Side-chain chemistry of a minibinder against a bacterial DUF5063 protein

The site on this bacterial DUF5063 domain-containing protein posed a mixed chemical problem. Exposed phenylalanine and leucine side chains lay among histidines, arginines and many carboxylates, so a binder had to cover nonpolar surface while accommodating the charges around it.

Target sequence: MNRSQAIAAAEHFLATVWGEKLPSDEALLSALDRLVAAYHETPHGDATDAEIDAPRQDGPSLYKQVAERFPAYGYYPVADPTKSLDDALMTADAIDDLADLTLDMREVLWFAENVSIDDAHFAFRLHHFHWGQHARELAIFLCGRLWG

Starting minibinder, 80 residues: GLEGTPELVEKFKEVVKELSGLSENEFLHKTSKMVYDYLLEESGDGGDYNAPLTSDERKAQRRMVKLLLKLYREYKAENA

This is the structural model for those sequences.
């Protein structure tokens, strides 16, 4: 049953990024917006007590796959708005953003399919500090490409 | 189950007390990052923060944050 906005957003993101056709910047931006919106609507799950080990693709291998698929993406500047103007500028990596999001959303769906919706929600929120930052930074980069 | 060493549990209770003013969502967000940062530094890959956590590290993160959330809920119930 597709009651979960988190699961639907994760499925849509993965279909957008890894579908047969390369997504437009606008389609990717829309998928990212869905993920961050779903975060706000997703309750904490009560994860099971059992030690459960979701399978996981090798990070360096996935990075290479993303780089091959999105050869126009790479490093872009970001700012930490909580720091002074002298210290704010940092470097982000759109390839890393997509790879990290892919790993996290695959884990979310794995828990949904193999354990429970609660465990999927827990994973979604557990990793949001990281994937949520990547998603929002990448979204601003995409806005720049589309309308900058 | 989710109980760690007595020393770890006591440190986590201090974190819970310090962050007790946060909503459950805010608490999960902050502690997930705290544990992630700790695990990344422990790996010896502190200079390459673009590397994702290993499978063992993600499992540890899940376990540690589950314990923190359990202690947070117990604290809030006791101090409601």
């Amino acid at each position: 049953m597709n009651r979960s906005q988190a699961i639907a957003a994760a499925e849509h993101f993965l279909a957008t990024v890894w579908g047969e056709k390369l997504p437009s910047d606008e389609a990717l931006l829309s998928a990212l917006d869905r993920l961050v919106a779903a975060y706000h609507e997703t309750p904490h799950g009560d994860a099971t007590d059992a030690e459960i080990d979701a399978p996981r693709q090798d990070g360096p291998s996935l990075y290479k796959q993303v780089a091959e698929r999105f050869p126009a993406y790479g490093y872009y500047p970001v700012a930490d708005p909580t720091k002074s103007l002298d210290d704010a500028l940092m470097t982000a990596d759109a390839i890393d953003d997509l790879a990290d999001l892919t790993l996290d959303m695959r884990e979310v769906l794995w828990f949904a399919e193999n354990v429970s919706i609660d465990d999927a929600h827990f994973a979604f929120r557990l990793h949001h500090f990281h994937w949520g930052q990547h998603a929002r930074e990448l979204a601003i980069f995409l806005c720049g490409r589309l309308w900058g | 189950g989710l109980e760690g060493t007595p020393e770890l549990v006591e440190k986590f209770k201090e974190v819970v007390k310090e962050l007790s003013g946060l909503s459950e969502n805010e608490f999960l967000h902050k502690t997930s990052k705290m544990v992630y940062d700790y695990l990344l530094e422990e790996s010896g890959d502190g200079g390459d923060y673009n590397a994702p956590l290993t499978s063992d590290e993600r499992k540890a993160q899940r376990r540690m944050v589950k314990l923190l959330l359990k202690l947070y809920r117990e604290y809030k119930a006791e101090n409601a």

All structures and binding outcomes here came from prediction, not measurement. Each mutant was made from the running best, initially the starting design, and compared with it. Swaps always refer to binder residues and were carried forward only where stated.

1. With K66→N, the complex was predicted to be about as stable as before. In binder helix 3, K66 had rested against target A47 and F122 and hydrogen-bonded to the backbone of target T48. The shorter asparagine kept only A47, while binder K59 picked up target I52. The lysine's reach therefore seemed dispensable.

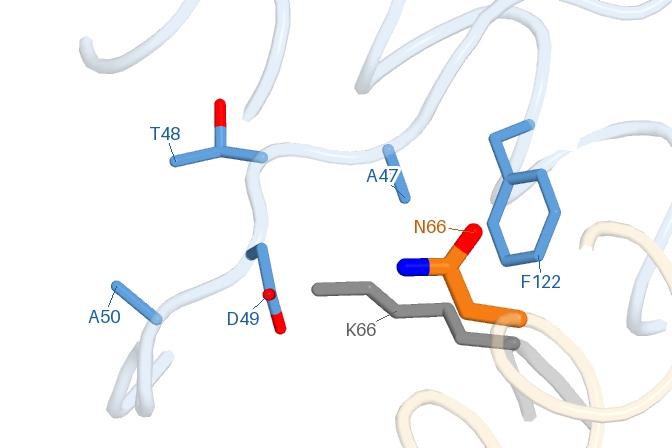
K66→N near target A47, T48 and F122, with the old side chain gray, the new one orange and target residues blue. Here and below, any dashes link polar atoms that lie close in one sampled model; the discussion ignores those that don't recur across predictions.

2. S32→W, Y36→L, R62→M and R63→Y together were expected to leave binding as it was. W32 added target H130 to its neighbors but lost serine's hydrogen bond to the target L126 backbone, and L36 let go of target F129. M62 stayed on target F122 and L126 without arginine's salt bridge to D119, while Y63 remained against target E51. The binder also shifted, obscuring individual effects.

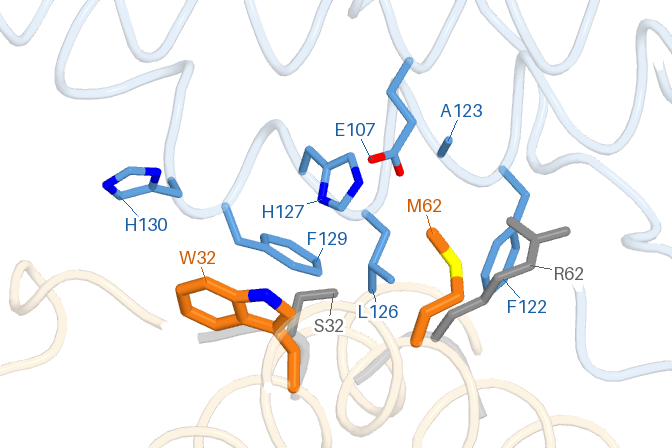
R62→M and S32→W near target F122, L126, F129 and H130.

3. Our calculations indicated that N25→F, H29→F, R58→K and R62→V disfavored complex formation. The phenylalanines in binder helix 2 gave up hydrogen bonds to target H44, R125 and H128. K58 retained only the salt bridge to target D104, V62 touched only target L126, and the binder moved. The accumulated polar losses may have mattered, but no single swap could be blamed.

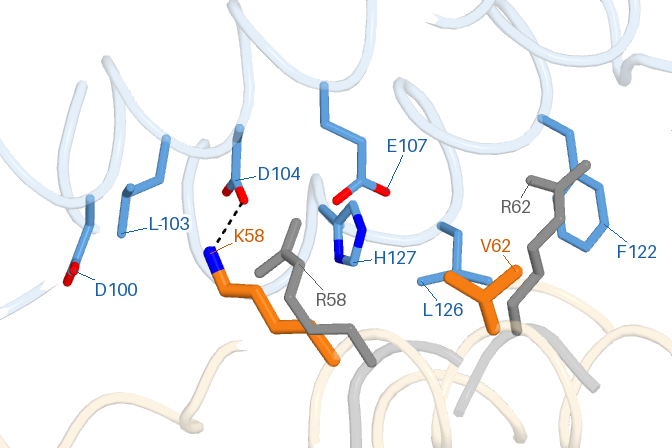
R62→V and R58→K near target D104, E107, F122 and L126.

4. R58→L: no predicted change in binding. From helix 3, arginine had formed salt bridges with target D104 and E107 and a hydrogen bond with target H127, but it also sat near the positive target R56. Leucine simply lay against R56. Relief from repulsion may have offset the lost attractions.

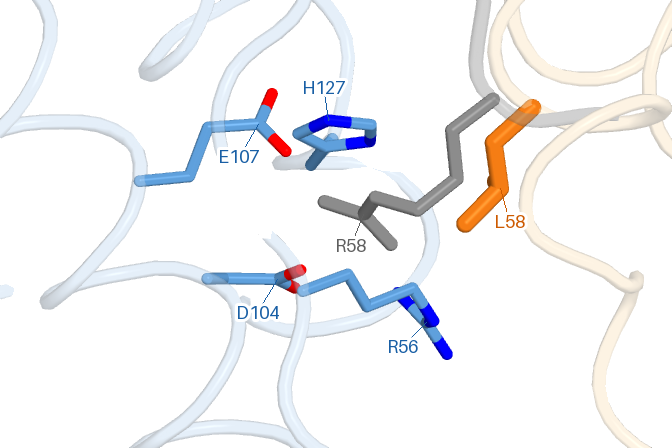
R58→L among target R56, D104, E107 and H127.

5. With R58→Q, the modelled complex was about as stable as before. Glutamine replaced the arginine's network with a hydrogen bond to target R56. Since both a polar and a nonpolar neutral residue were tolerated, the charge at position 58 apparently brought little net benefit.

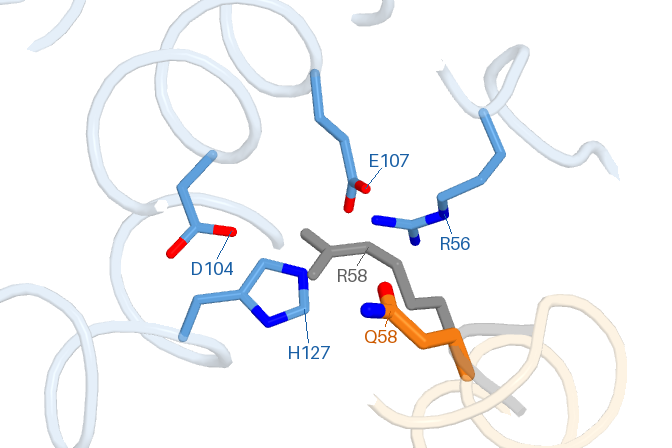
R58→Q among target R56, D104, E107 and H127.

6. K33→R, Y36→E, N50→G and R63→M were expected to make little difference to binding. Positions 33 and 36 still leaned on target F129, and position 63 on target E51, suggesting that several kinds of side chain could supply these contacts. Binder loop residue N50 had only grazed target D96, so glycine had little to lose.

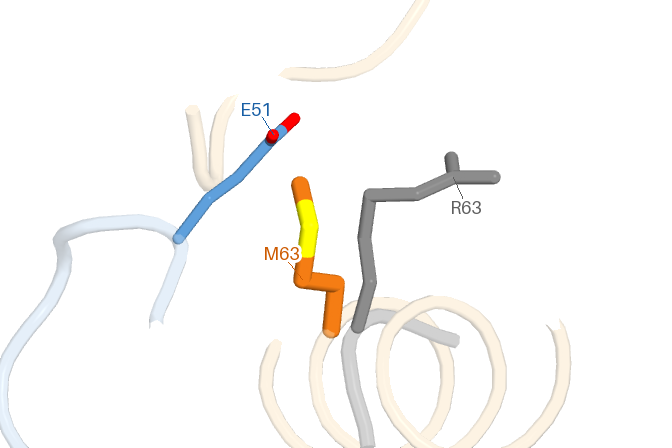
R63→M beside target E51.

7. Our calculations indicated that H29→Y, N50→E, R62→D and R73→M were neutral toward complex formation. Y29 lay against target H128 and F129, and E50 found no lasting partner. D62 and M73 gave up salt bridges to target D119 and D46, respectively, and D62 scarcely reached target F122 and L126. The contacts did not explain why such losses were tolerated.

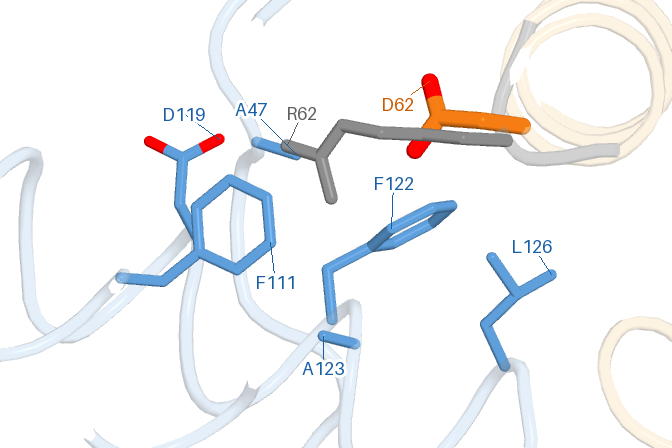
R62→D near target F111, D119, F122 and L126.

8. R62→F: a worse binder, by prediction. Arginine had laid its chain along target F111, F122 and L126 and paired its charge with D119. The ring kept those nonpolar neighbors, lost the salt bridge and met target A123 and E107. Binder N25, L28 and Q61 also lost packing. Because mutants 2 and 7 tolerated losing the bridge, awkward accommodation of the rigid ring seemed the likelier cause.

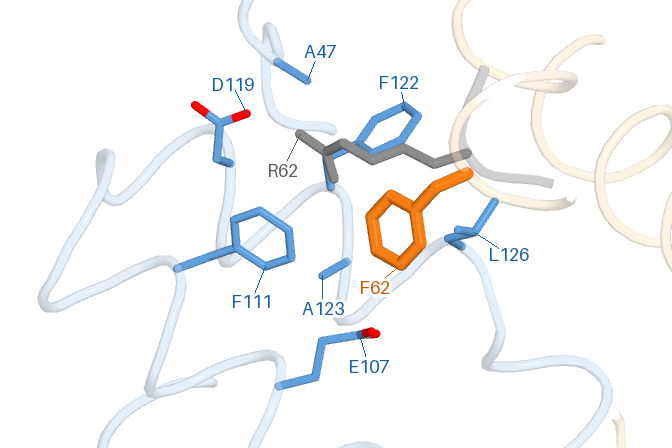
R62→F near target E107, F111, D119, F122 and L126.

9. With K33→V, L53→Q, R62→L and K66→W, the complex was predicted to be far less stable. The original residues had reached target F129, R56, the patch around F122 and the loop around A47. The mutant could not be placed reliably on the target, so there were no new contacts to interpret and no way to single out a swap.

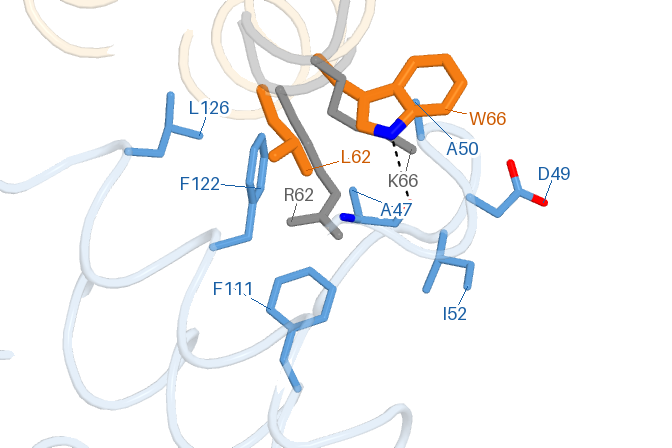
R62→L and K66→W with target A47, F111, F122 and L126.

10. L28→F was expected to improve binding, and this mutant became the running best. Leucine in helix 2 had nestled among target H44, F122 and R125. Phenylalanine kept those neighbors and extended to target L126, while binder L69 gained contact with target H44. The larger ring probably filled this space more completely, outweighing the loss of binder S32's hydrogen bond to the target backbone.

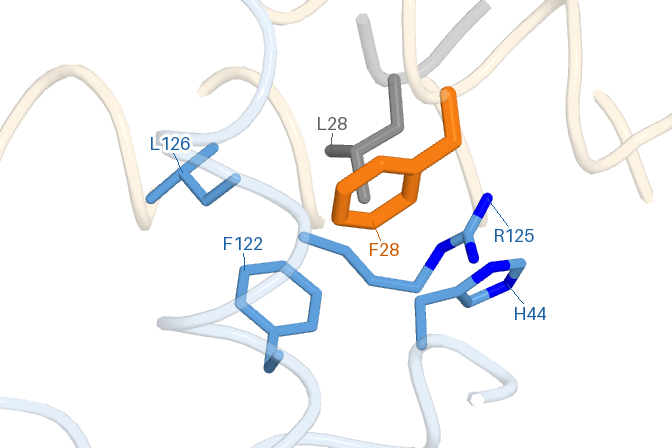
L28→F among target H44, F122, R125 and L126.

11. Our calculations indicated that S32→W strongly disfavored complex formation. Serine had fitted against target L126 and F129, whereas tryptophan touched only F129. Binder E24 lost its hydrogen bond to target H44, and binder K33 left F129. The same swap had been tolerated in mutant 2, with L28, other swaps and a shifted binder. With F28 one helical turn away, there may have been too little room.

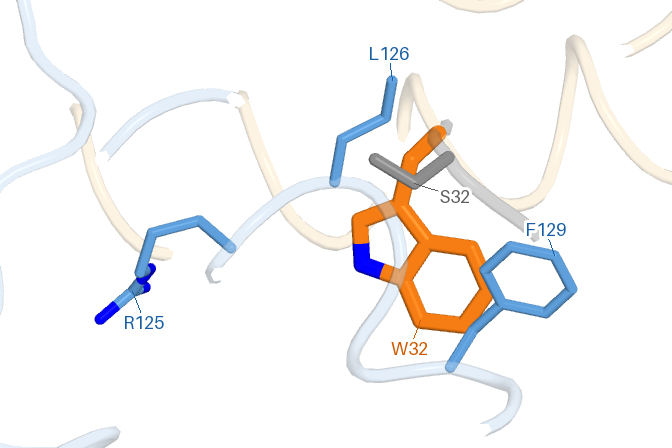
S32→W beside target R125, L126 and F129.

12. Y36→H: no computed change in binding. Histidine lay against target F129 just as tyrosine had, so a smaller, more polar ring seemed sufficient at this part of helix 2.

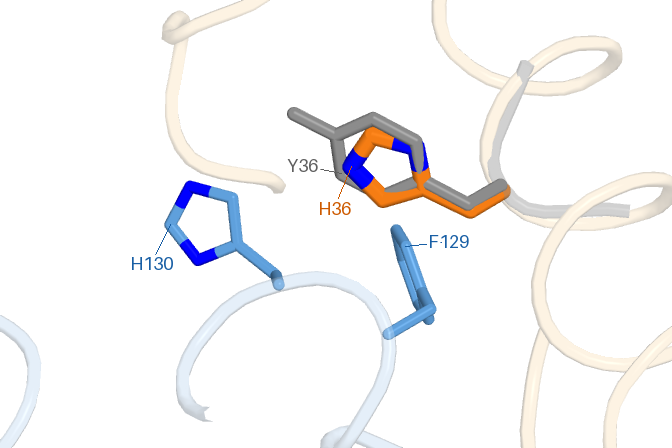
Y36→H beside target F129 and H130.

13. With H29→D, the complex was predicted to be far more stable, and the swap joined the running best. Histidine in helix 2 had by now only rested on target F129. Aspartate formed a salt bridge with target R125 and both touched and hydrogen-bonded to target Y39. Binder N25 also gained contacts with target P43, H44 and R125. A carboxylate matched to a cation and a hydroxyl plausibly explained the gain, which came despite lost contacts at binder R62.

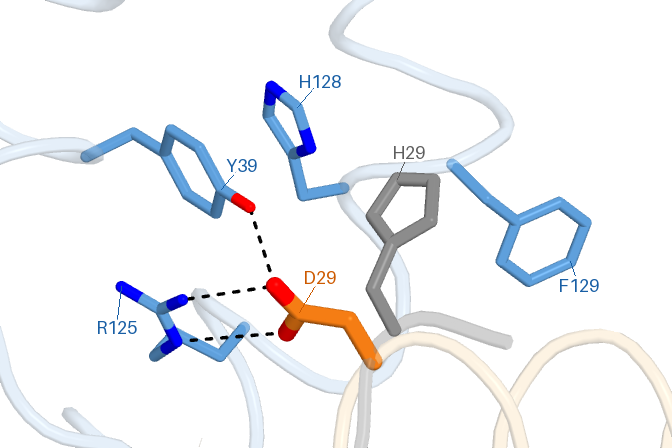
H29→D near target Y39, R125 and F129.

14. K59→I was expected to leave binding much as it was. In helix 3, lysine had lain against target E51 and D53 without forming a salt bridge, and isoleucine kept only D53. The absence of a direct ion pair may explain why removing the charge cost so little.

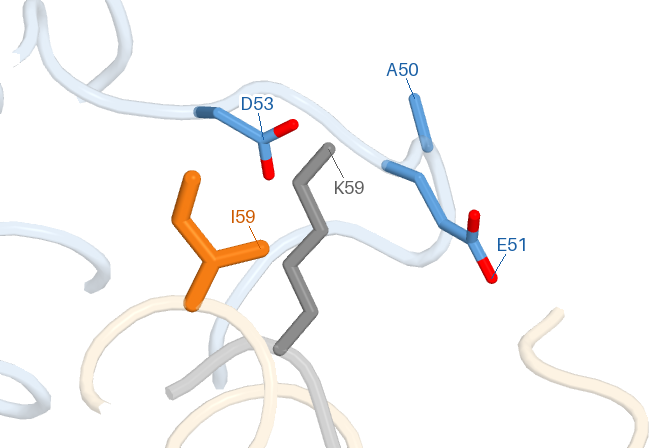
K59→I beside target E51 and D53.

15. Our calculations indicated that V15→I, N25→S, K59→R and Q61→H neither favored nor disfavored the complex. Position 15, in helix 1, stayed off the target, and H61 kept glutamine's contact with target L126. R59 gained a salt bridge to target D53 but approached the like charge of target R56. S25 hydrogen-bonded to target R125 but let go of P43 and H44. Gains and losses may have cancelled.

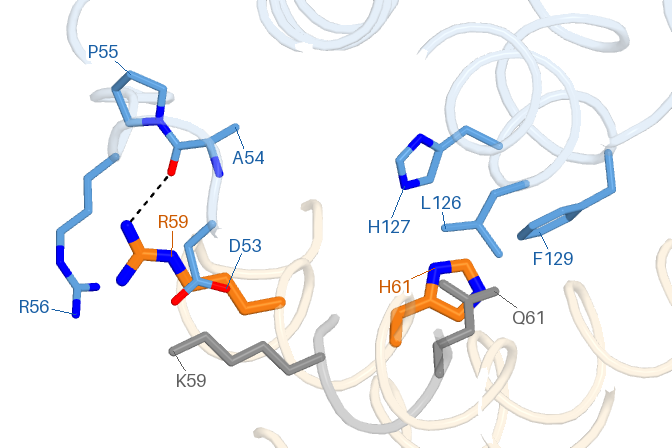
K59→R and Q61→H near target D53, R56 and L126.

16. L69→I: no change in predicted binding. Both isomers reached from helix 3 to target H44, suggesting that this contact was insensitive to where the side chain branched.

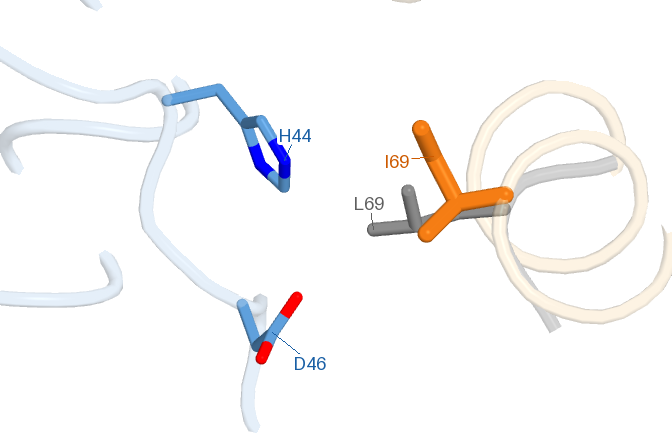
L69→I beside target H44 and D46.

17. With G4→I, D45→R, K59→I and L69→I, the modelled complex was more stable, and all four swaps entered the running best. Binder loop residues 4 and 45 had no lasting target contact before or after, I59 touched target D53, and I69 touched target H44. Binder S55 met target R56, binder D56 formed a salt bridge with it, and binder R58 reached target L103. Those contacts had also appeared in the neutral mutant 15, however, so they did not fully explain the gain. K59→I and L69→I had each been neutral alone, leaving an indirect effect of the loop swaps or a combined effect as possibilities.

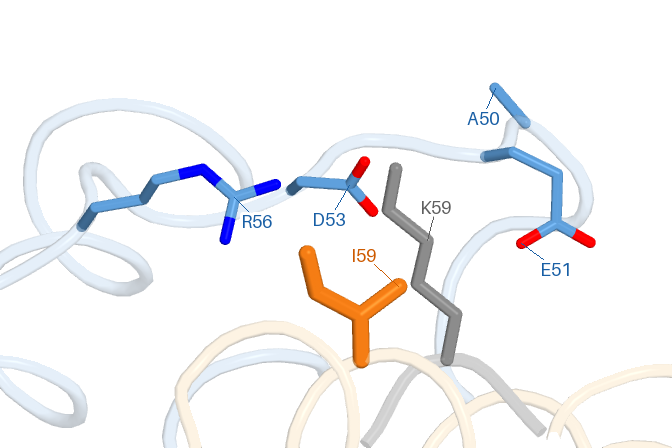
K59→I near target E51, D53 and R56.

18. K33→L was expected to leave binding essentially unchanged. Leucine lay on target F129 as lysine had, which suggested that this helix 2 contact used the hydrocarbon part of the side chain and did not need its charge.

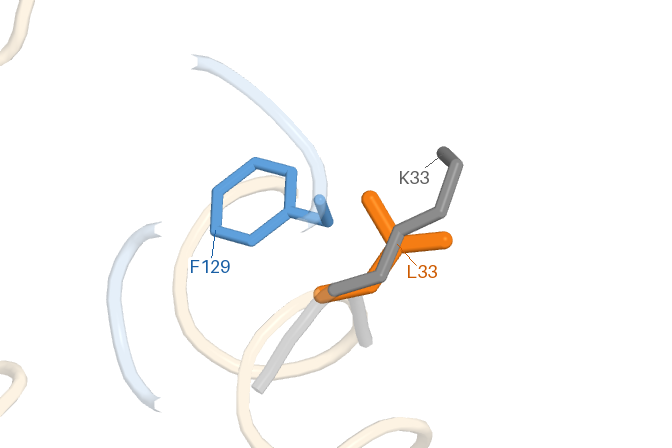
K33→L beside target F129.

The best design overall was mutant 17, which carried G4→I, L28→F, H29→D, D45→R, K59→I and L69→I. Its interface was modelled with confidence, and it was predicted to bind far better than the start.

Final sequence: GLEITPELVEKFKEVVKELSGLSENEFFDKTSKMVYDYLLEESGRGGDYNAPLTSDERIAQRRMVKLLIKLYREYKAENA

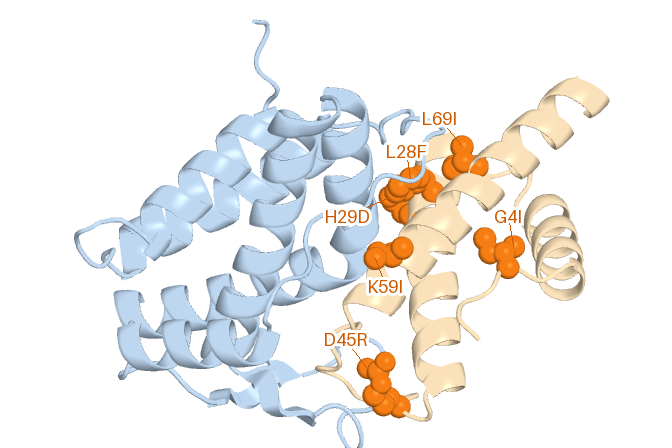
The whole final complex, with the target pale blue, the binder pale orange and side chains that differ from the start as orange spheres.

The predictions favored a binder anchored by two adjacent positions in helix 2: an aromatic ring at 28, against target H44, F122, R125 and L126, and a carboxylate at 29, paired with target R125 and Y39. Beside them, they favored keeping the small serine at 32. Binder positions 33 and 36 covered target F129 and accepted varied side chains.

Helix 3 supplied a broad but more forgiving surface. At binder position 62, the predictions preferred flexible arginine to phenylalanine, whereas 58, 59 and 66 each tolerated a neutral residue and 69 took either leucine or isoleucine. A modelled salt bridge was thus no guarantee of a net contribution. The changes to avoid were tryptophan at 32 alongside F28, phenylalanine at 62, and the combinations in mutants 3 and 9, which replaced polar contact residues on both helices at once.